A phenylalanine on one of the target's helices lies at the center of this site, with polar helix residues on one side and a stretch of β-strand on the other. The target is an antibiotic biosynthesis monooxygenase from an unclassified Shewanella, possibly just one domain of it, and the binder is a nanobody. All structures and binding effects here are computed, and none has been measured.

Target sequence: MNKVTLTGYILVPEAELKAVIEALKVHSQLTKQEPGCLSFSVTQDASNPFKFYVSETFKNQQAFDHHQQRTSHSNWALVSKNVSRHYQFNSLIKD

Starting nanobody: QVQLQESGGGLVQAGGSLRLSCAASGNIRGLFGYGWYRQAPGKEREFVAAIFRSGSKDYADSVKGRFTISRDNAKNTVYLQMNSLKPEDTAVYYCASNYQTYWGQGTQVTVSS

Structure prediction before any mutation:
């Protein structure tokens, strides 16, 4: 069983910062409630208020696919549409 | 570095069809999901369709039954078959991969009434 770990950061446009911060609260709660979510952390950078570090771990690929499906239909998807994402994944290697 | 390149856009009359392609190149080992997004003039970019690593598919309500996403792993290419096109489908269509980490440059689709 291969865990899926996502790490990296997002950059938020200045005009959308307030909305993104508020939406992140709900997005974090909903993500942590997903059956296959093992951990979820989003932390604003101390020096750059528009940068947020992201670390997420999911039980397996199916759990991560469920996460993607849920978020694509959520308020987070709408609020975060202009956010740039800079992620790395531990399970990118295929057998 | 991963590059995504869309193609297949163009002008089509309402009711018509187009097939968009998204070719992936570069360090593509471990790519595990693709999505199509679109942005109409003066509007926010919105989700259209996704195909996950598992092969599962997802669609926005506005395109269900009309659009079909598929992938050809041998060609590292994802397709969006768009049928029964409406003027409201007019937009630049973007391909994205790996949870929106990589983006293509977009391809214009224009549906005339």
């Amino acid at each position: 069983m291969n865990k899926v770990t996502l790490t990296g950061y997002i950059l938020v446009p200045e005009a959308e910062l307030k909305a993104v911060i508020e939406a992140l609260k709900v997005h974090s709660q909903l993500t942590k409630q997903e059956p296959g979510c093992l951990s979820f952390s989003v932390t604003q950078d101390a020096s750059n208020p528009f940068k947020f570090y992201v670390s997420e771990t999911f039980k397996n690929q199916q759990a991560f696919d469920h996460h993607q499906q849920r978020t694509s239909h959520s308020n987070w998807a709408l609020v975060s549409k202009n956010v740039s994402r800079h992620y790395q994944f531990n399970s990118l290697i295929k057998d | 570095q991963v590059q995504l390149q869309e193609s297949g856009g163009g002008l089509v009359q309402a009711g018509g069809s187009l097939r968009l392609s998204c070719a992936a190149s570069g360090n593509i080992r471990g790519l595990f999901g693709y999505g199509w997004y679109r942005q109409a003039p003066g509007k926010e970019r919105e989700f259209v369709a996704a195909i996950f690593r598992s092969g599962s598919k997802d669609y926005a309500d506005s395109v269900k039954g009309r659009f079909t996403i598929s992938r050809d792993n041998a060609k590292n290419t994802v397709y969006l078959q768009m049928n029964s096109l409406k003027p409201e489908d007019t937009a630049v269509y973007y391909c994205a991969s790996n949870y929106q980490t990589y983006w293509g440059q977009g391809t214009q689709v224009t549906v005339s009434s």

Numbering runs sequentially along each chain and follows no antibody scheme. In the starting model, the central phenylalanine, target F64, meets binder F32 from CDR1 and Y99 from CDR3. CDR2 lies along the target helix from Q61 to H73, while CDR3 also reaches the strand from R85 to F89. Each variant makes its swaps in the reference, the best nanobody so far, and is compared with it.

## Variant 1: R29→Q + S54→T

Introduce R29→Q + S54→T and what you get is a decline in predicted binding. In the reference, R29 of CDR1 only grazes target L92, whereas S54 of CDR2 hydrogen-bonds to target D65 through both backbone and side chain. The variant has no reliable placement. Threonine's extra methyl might crowd those bonds, but the two swaps cannot be separated. The starting design remains the reference.

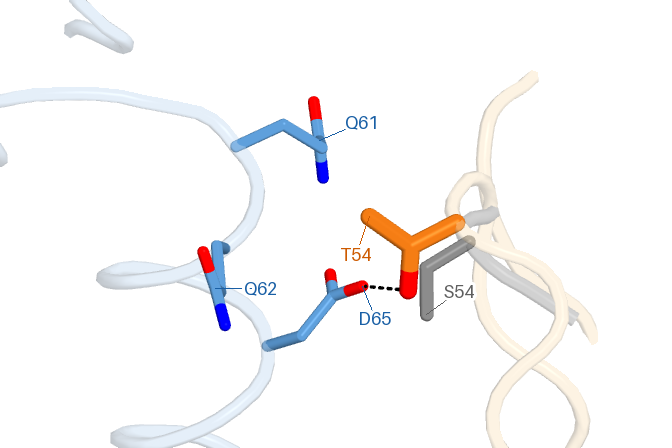
S54→T near target Q61, Q62 and D65, with the old side chain gray, the new one orange and target residues blue. Throughout, dashed lines are the polar contacts of just the one model drawn; the discussion ignores those that don't recur across predictions.

## Variant 2: F52→R + D58→N

Consider F52→R + D58→N, which badly hurts predicted binding. Both positions are in CDR2: F52 rests against target D65, Q68 and Q69, and D58 touches target Q69 and hydrogen-bonds to H73. The model cannot settle the variant onto the target. Losing a flat ring or losing a carboxylate could each be responsible, and neither swap is kept.

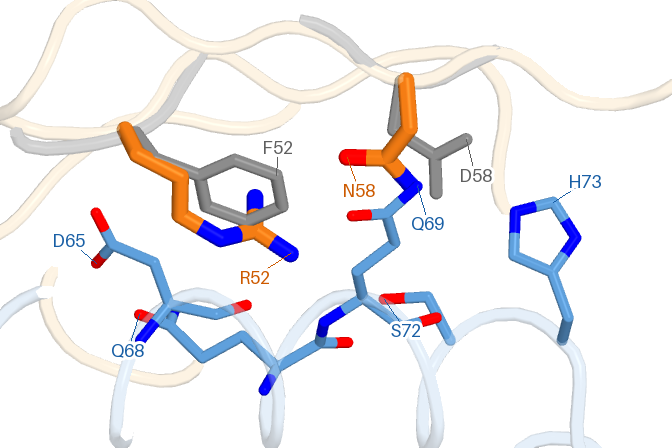
F52→R + D58→N overlaid on the earlier pose, near target D65, Q68, Q69 and H73.

## Variant 3: F32→Y

With F32→Y, predicted binding improves. The ring keeps target F64 and F89, and trades Q61 and L92 for V4. Elsewhere, binder R53 and S54 gain contacts with target Q61, and binder N98 bonds to the backbone of target Y87. Binder S54 loses its backbone bond to target D65, and binder Y99 leaves target H67. The new hydroxyl has no evident partner, so the benefit may come from a slight reseating of the loops. This variant becomes the reference.

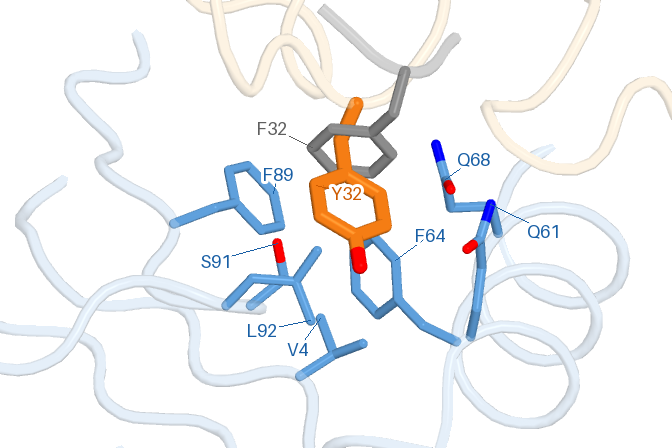
F32→Y among target V4, Q61, F64, F89 and L92.

## Variant 4: F52→Y + N98→F

Modeling suggests that, upon F52→Y + N98→F, the binder loses much of its affinity. N98 in CDR3 had touched target F89 and hydrogen-bonded to the backbone of Y87, a bond that a phenylalanine side chain cannot make. Tyrosine preserves the ring that lay against the target helix. That makes N98→F the likelier cause, though the variant has no dependable pose to confirm it. Both are dropped.

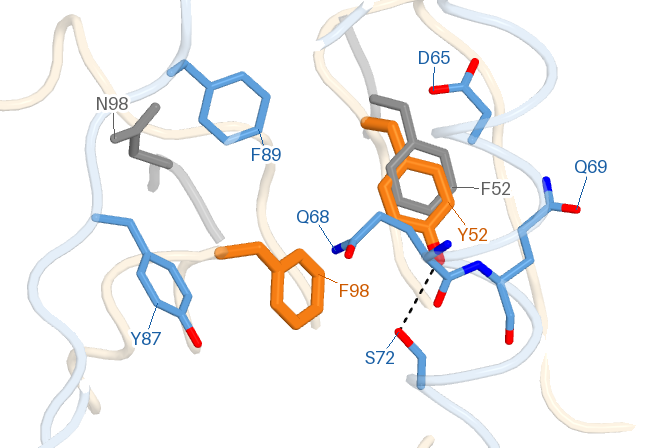
F52→Y + N98→F near target D65, Q68, Q69, Y87 and F89.

## Variant 5: G30→I + T101→P

The G30→I + T101→P variant is predicted to bind far less tightly than the reference. G30 in CDR1 just brushes target F89, while T101 in CDR3 lies against target R85 and H86 and bonds to the backbone of Y87. No convincing complex emerges. Proline removes both a hydroxyl and a backbone NH, and isoleucine restricts a flexible glycine position, so either could disturb its loop. The reference stands.

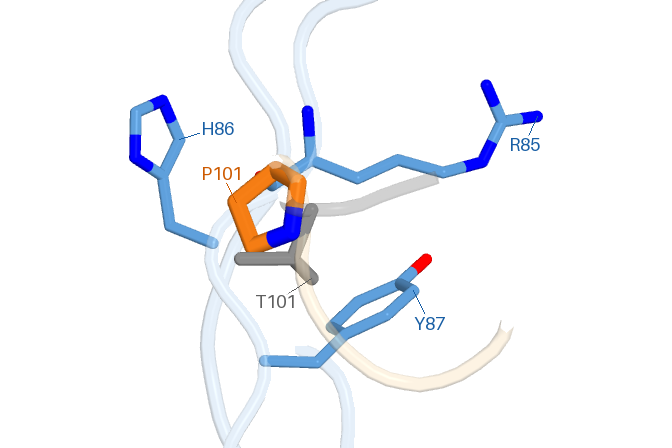
T101→P overlaid on the earlier pose, beside target R85, H86 and Y87.

## Variant 6: Y99→H

Introduce Y99→H and predicted binding falls sharply. Y99 in CDR3 nests among target L6, F64, Q68, Y87 and F89 and hydrogen-bonds to T71. Histidine is shorter and more polar, so it probably fills this largely hydrophobic pocket poorly and falls short of target T71. Its placement is uncertain, and tyrosine stays.

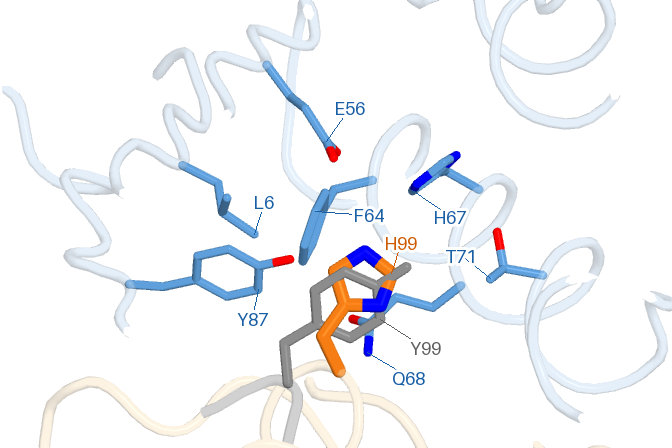
Y99→H among target L6, F64, Q68, T71 and Y87.

## Variant 7: R53→E

Next is R53→E, which leaves predicted binding about the same. Like arginine, glutamate at this CDR2 position leans on target Q61 and bonds to it through the binder backbone. Binder S54 also regains its backbone bond to target D65. Since reversing the charge changes so little, the main chain seems to matter more here than the side chain's tip. The reference keeps R53.

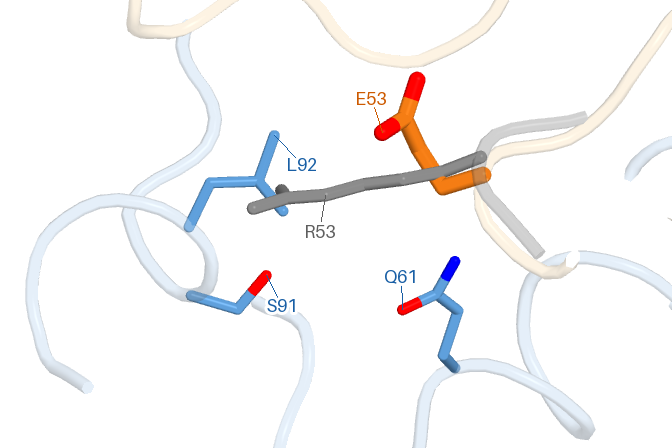
R53→E near target Q61, S91 and L92.

## Variant 8: S54→R

With S54→R, predicted binding weakens greatly. Serine sits against target Q61 and hydrogen-bonds to D65. Arginine could in principle form a salt bridge with that aspartate, yet the model finds no trustworthy arrangement. The loop probably runs too close to the helix for a long side chain. Serine stays.

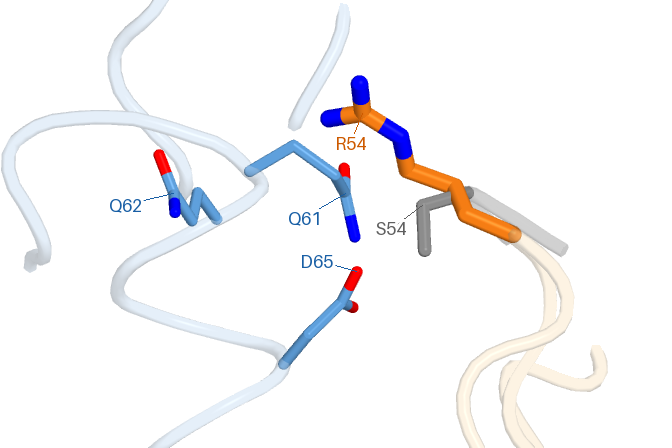
S54→R near target Q61, Q62 and D65.

## Variant 9: Y99→F

Modeling suggests that Y99→F costs the binder much of its affinity. Only the hydroxyl is removed, and with it the means of bonding to target T71, but the complex is no longer predicted with confidence. Together with the histidine result, this suggests that the pocket needs both a full-sized ring and a polar tip. The swap is discarded.

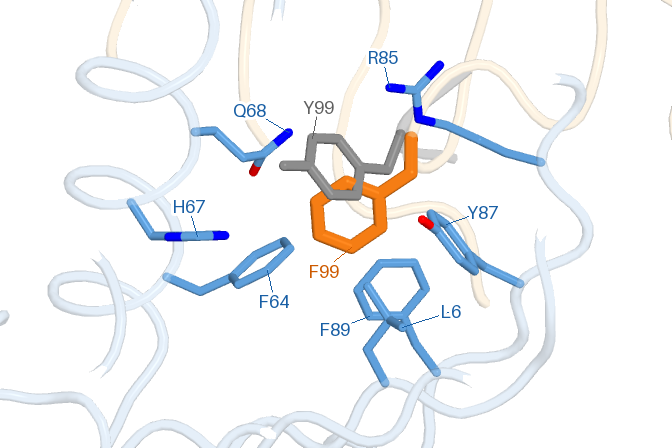
Y99→F overlaid on the earlier pose, among target L6, F64, H67, Q68 and Y87.

## Variant 10: F52→N + N98→K

The F52→N + N98→K variant is expected to bind much more weakly than the reference. It removes the ring covering target D65, Q68 and Q69, and puts a long, charged side chain where an amide met target Y87 and F89. With no settled pose, the loss cannot be assigned to either swap. Neither is carried forward.

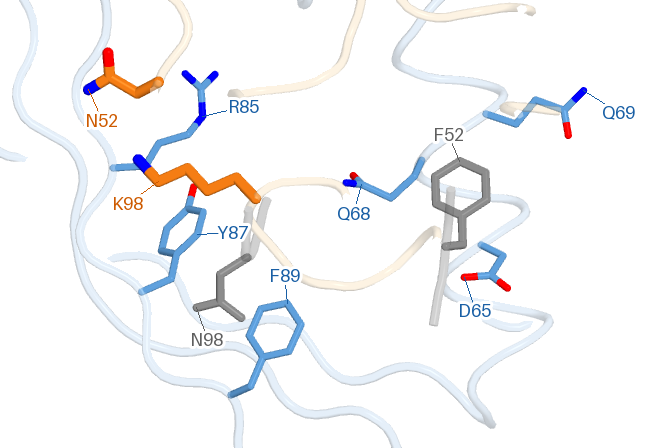
F52→N + N98→K near target D65, Q68, Q69, Y87 and F89.

## Variant 11: R53→H + T101→W

Introduce R53→H + T101→W and the result is a steep decline in predicted binding, with no reliable docking. Binder position 53, beside target Q61, has already tolerated glutamate. Suspicion therefore leans toward tryptophan, which may be too bulky where threonine fitted against target R85, H86 and Y87, though it is not tested alone. The reference is unchanged.

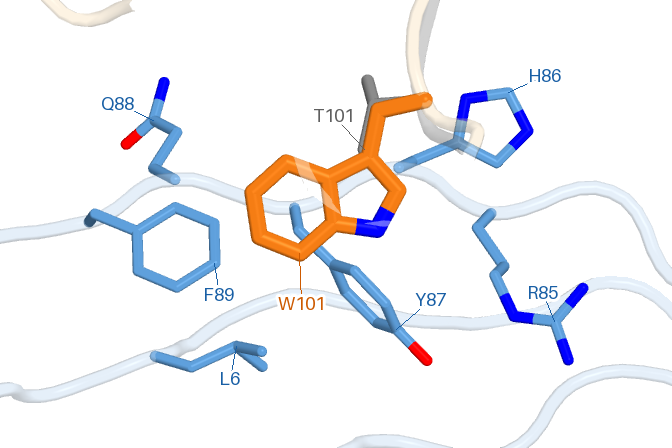
T101→W overlaid on the earlier pose, near target R85, H86, Y87 and F89.

## Variant 12: Y32→V + F52→P

Now take Y32→V + F52→P, which hurts predicted binding. Valine still touches target F64 and F89 but misses V4, and proline keeps target D65 but gives up Q68 and Q69. Binder R53 loses its backbone bond to target Q61, and binder S54 trades its Q61 contact for a backbone bond to target D65. Replacing two rings with smaller side chains plausibly leaves too little surface covered. Both are rejected.

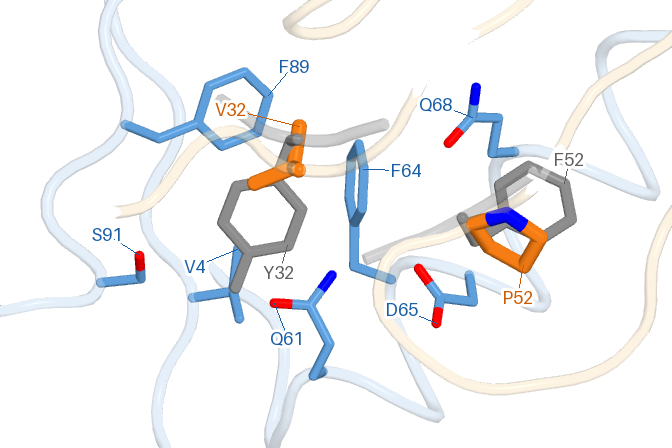
Y32→V + F52→P near target V4, F64, D65, Q68 and F89.

## Variant 13: F52→Y + Q100→G

With F52→Y + Q100→G, predicted binding drops a long way, and the pose becomes uncertain. Q100 in CDR3 had rested against target R85 and hydrogen-bonded to it. Glycine removes that side chain and may loosen the loop beside binder Y99. This is a more drastic change than adding a hydroxyl to F52, although the pair cannot be disentangled. Neither is kept.

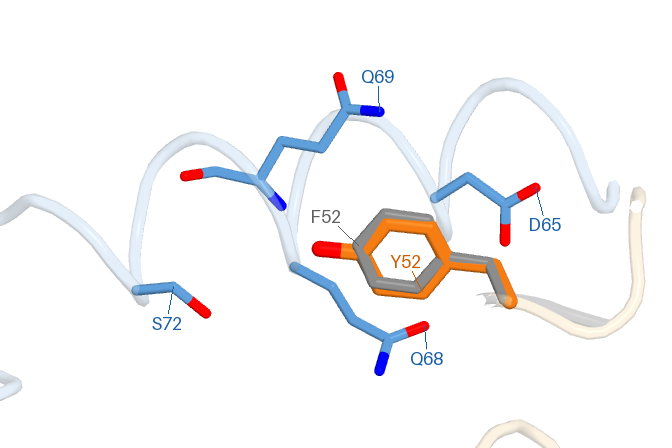
F52→Y overlaid on the earlier pose, beside target D65, Q68, Q69 and S72.

## Variant 14: Y32→F + S54→N

Modeling suggests that, upon Y32→F + S54→N, the binder loses a great deal of affinity and has no clear position on the target. Restoring F32 undoes the earlier gain near target V4, F64 and F89, but the starting design docked with that residue. The further damage probably comes from asparagine, which is bulkier than serine beside target D65. The reference holds.

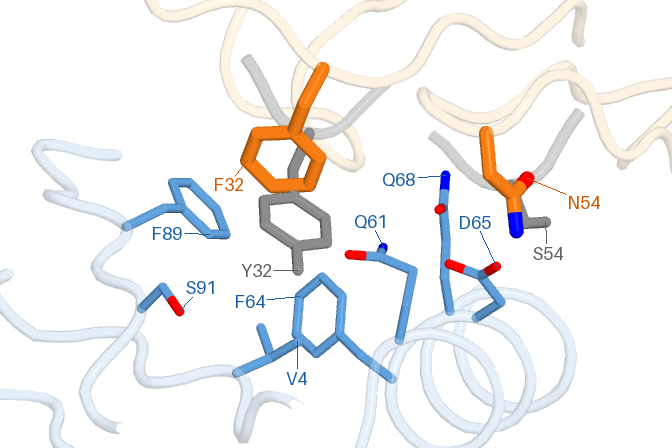
Y32→F + S54→N near target V4, Q61, F64, D65 and F89.

## Variant 15: Y32→H + S56→T

The Y32→H + S56→T variant is predicted to bind more tightly than the reference. Histidine keeps target V4, F64 and F89 and adds a hydrogen bond to Q61. In CDR2, S56 had skimmed target Q69, and threonine makes no consistent contact.

Binder Y99 returns to target H67 with a hydrogen bond, and binder S54 recovers its backbone bond to target D65. In exchange, S54 leaves target Q61, and the bonds from binder R53 to target Q61 and binder N98 to target Y87 disappear. A polar ring seems suited to this boundary between greasy and polar surface, but its share of the gain is not isolated. Both swaps enter the reference.

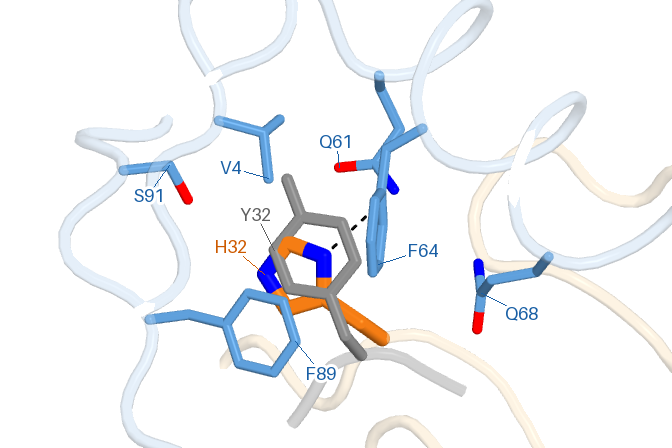
Y32→H among target V4, Q61, F64 and F89.

## Variant 16: F52→A + T101→N

Introduce F52→A + T101→N and what you get is a large loss of predicted binding. Alanine leaves little to cover target D65, Q68 and Q69, and asparagine may not reproduce threonine's bond to the backbone of target Y87. The model offers no firm pose to distinguish these explanations. Both are set aside.

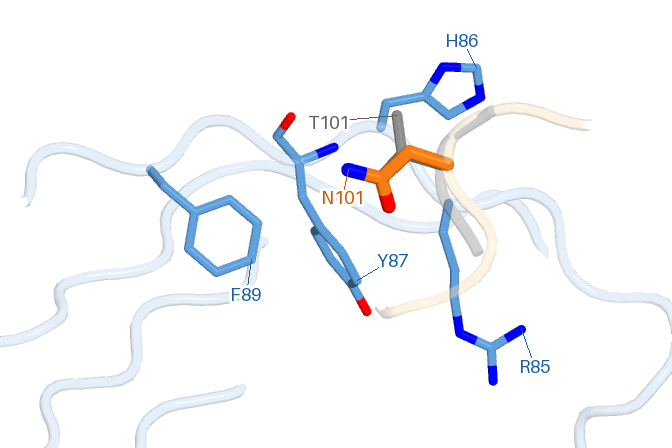
T101→N overlaid on the earlier pose, near target R85, H86, Y87 and F89.

## Variant 17: F52→S + Y59→L

Turn to F52→S + Y59→L, which severely hurts predicted binding and leaves the docking unresolved. Y59 in CDR2 had only a glancing contact with target H73, though it could help support its own loop. Losing the F52 ring from the target helix is the likelier cause, since every variant lacking an aromatic there has fared worse. The reference stays.

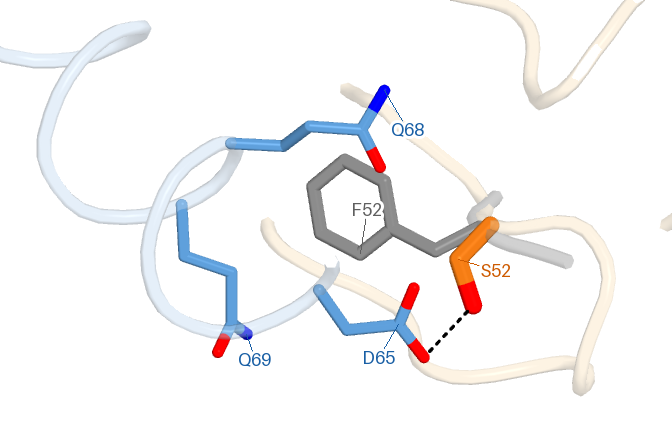
F52→S beside target D65, Q68 and Q69.

## Variant 18: S54→I + Y99→R

With S54→I + Y99→R, predicted binding weakens drastically, and no credible pose remains. Isoleucine cannot supply serine's side-chain bond to target D65. Arginine brings a charge to the pocket where tyrosine touched target L6, F64 and Y87 and bonded to H67 and T71. Both positions have proved sensitive to single swaps, so both may contribute. Neither change is retained.

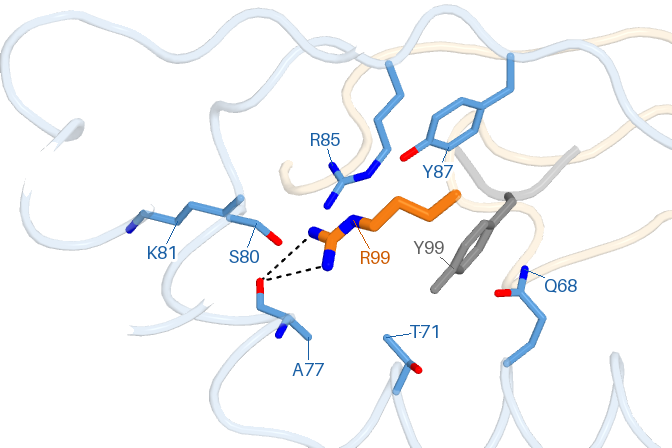
Y99→R near target Q68, T71, R85 and Y87.

## Variant 19: G30→N + F52→Y

Modeling suggests that, upon G30→N + F52→Y, the binder gains affinity. Tyrosine keeps the contacts with target D65, Q68 and Q69 and adds a hydrogen bond to the Q69 backbone. N30 lightly touches target F89, N90 and S91, where glycine had no steady contact, and the backbone of binder H32 gains a bond to target Q68.

Either swap could supply the gain. The result also suggests that the earlier losses with F52→Y came from the accompanying swaps, although the reference has changed since then. Both swaps are kept.

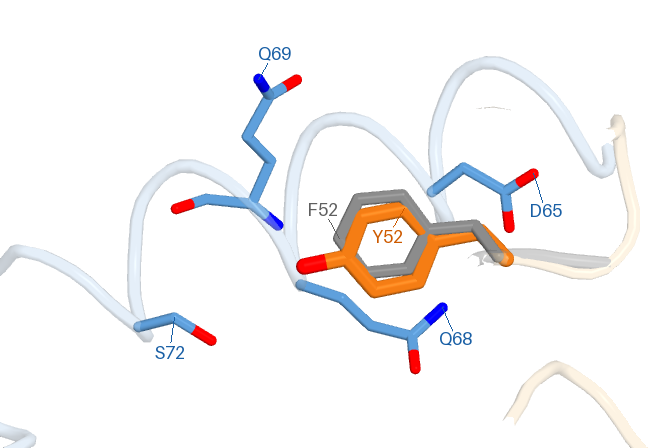
F52→Y beside target D65, Q68, Q69 and S72.

## What this target wants

The best design overall is variant 19, which carries G30→N + F32→H + F52→Y + S56→T relative to the start. Its predicted binding is far better than the starting design's, and its interface is modeled with confidence.

Final nanobody: QVQLQESGGGLVQAGGSLRLSCAASGNIRNLHGYGWYRQAPGKEREFVAAIYRSGTKDYADSVKGRFTISRDNAKNTVYLQMNSLKPEDTAVYYCASNYQTYWGQGTQVTVSS

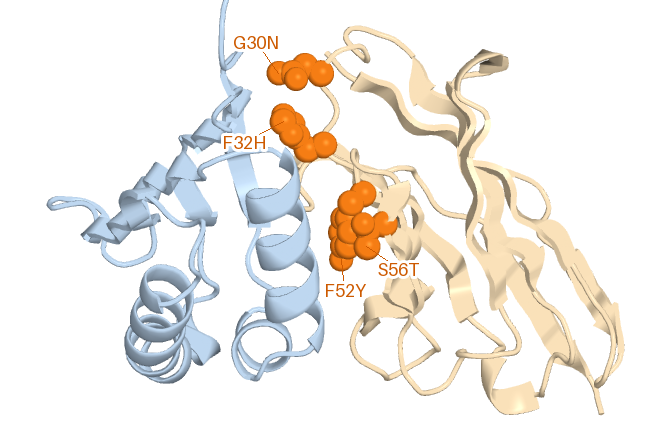
The final complex, with the target pale blue, the binder pale orange and side chains that differ from the start as orange spheres.

The predictions favor three binder rings, each with a polar group. Position 99 wants tyrosine, filling the pocket at target L6, F64 and Y87 and bonding to H67 and T71. Position 32 does best with a polar aromatic over target V4, F64 and F89, with histidine also bonding to Q61. Position 52 favors an aromatic along target D65, Q68 and Q69, and is tyrosine in the best design.

Around these rings, the models favor a small serine at binder position 54, facing target D65. Binder D58, N98, Q100 and T101 are worth preserving for their contacts with target H73, F89, R85 and Y87 respectively, although they are only ever changed in paired swaps. Binder position 53 accepts either charge.

The predictions argue against replacing Y99, even with phenylalanine, enlarging S54, or removing the ring at 52. More tentatively, they disfavor bulk or proline where CDR3 meets the target strand.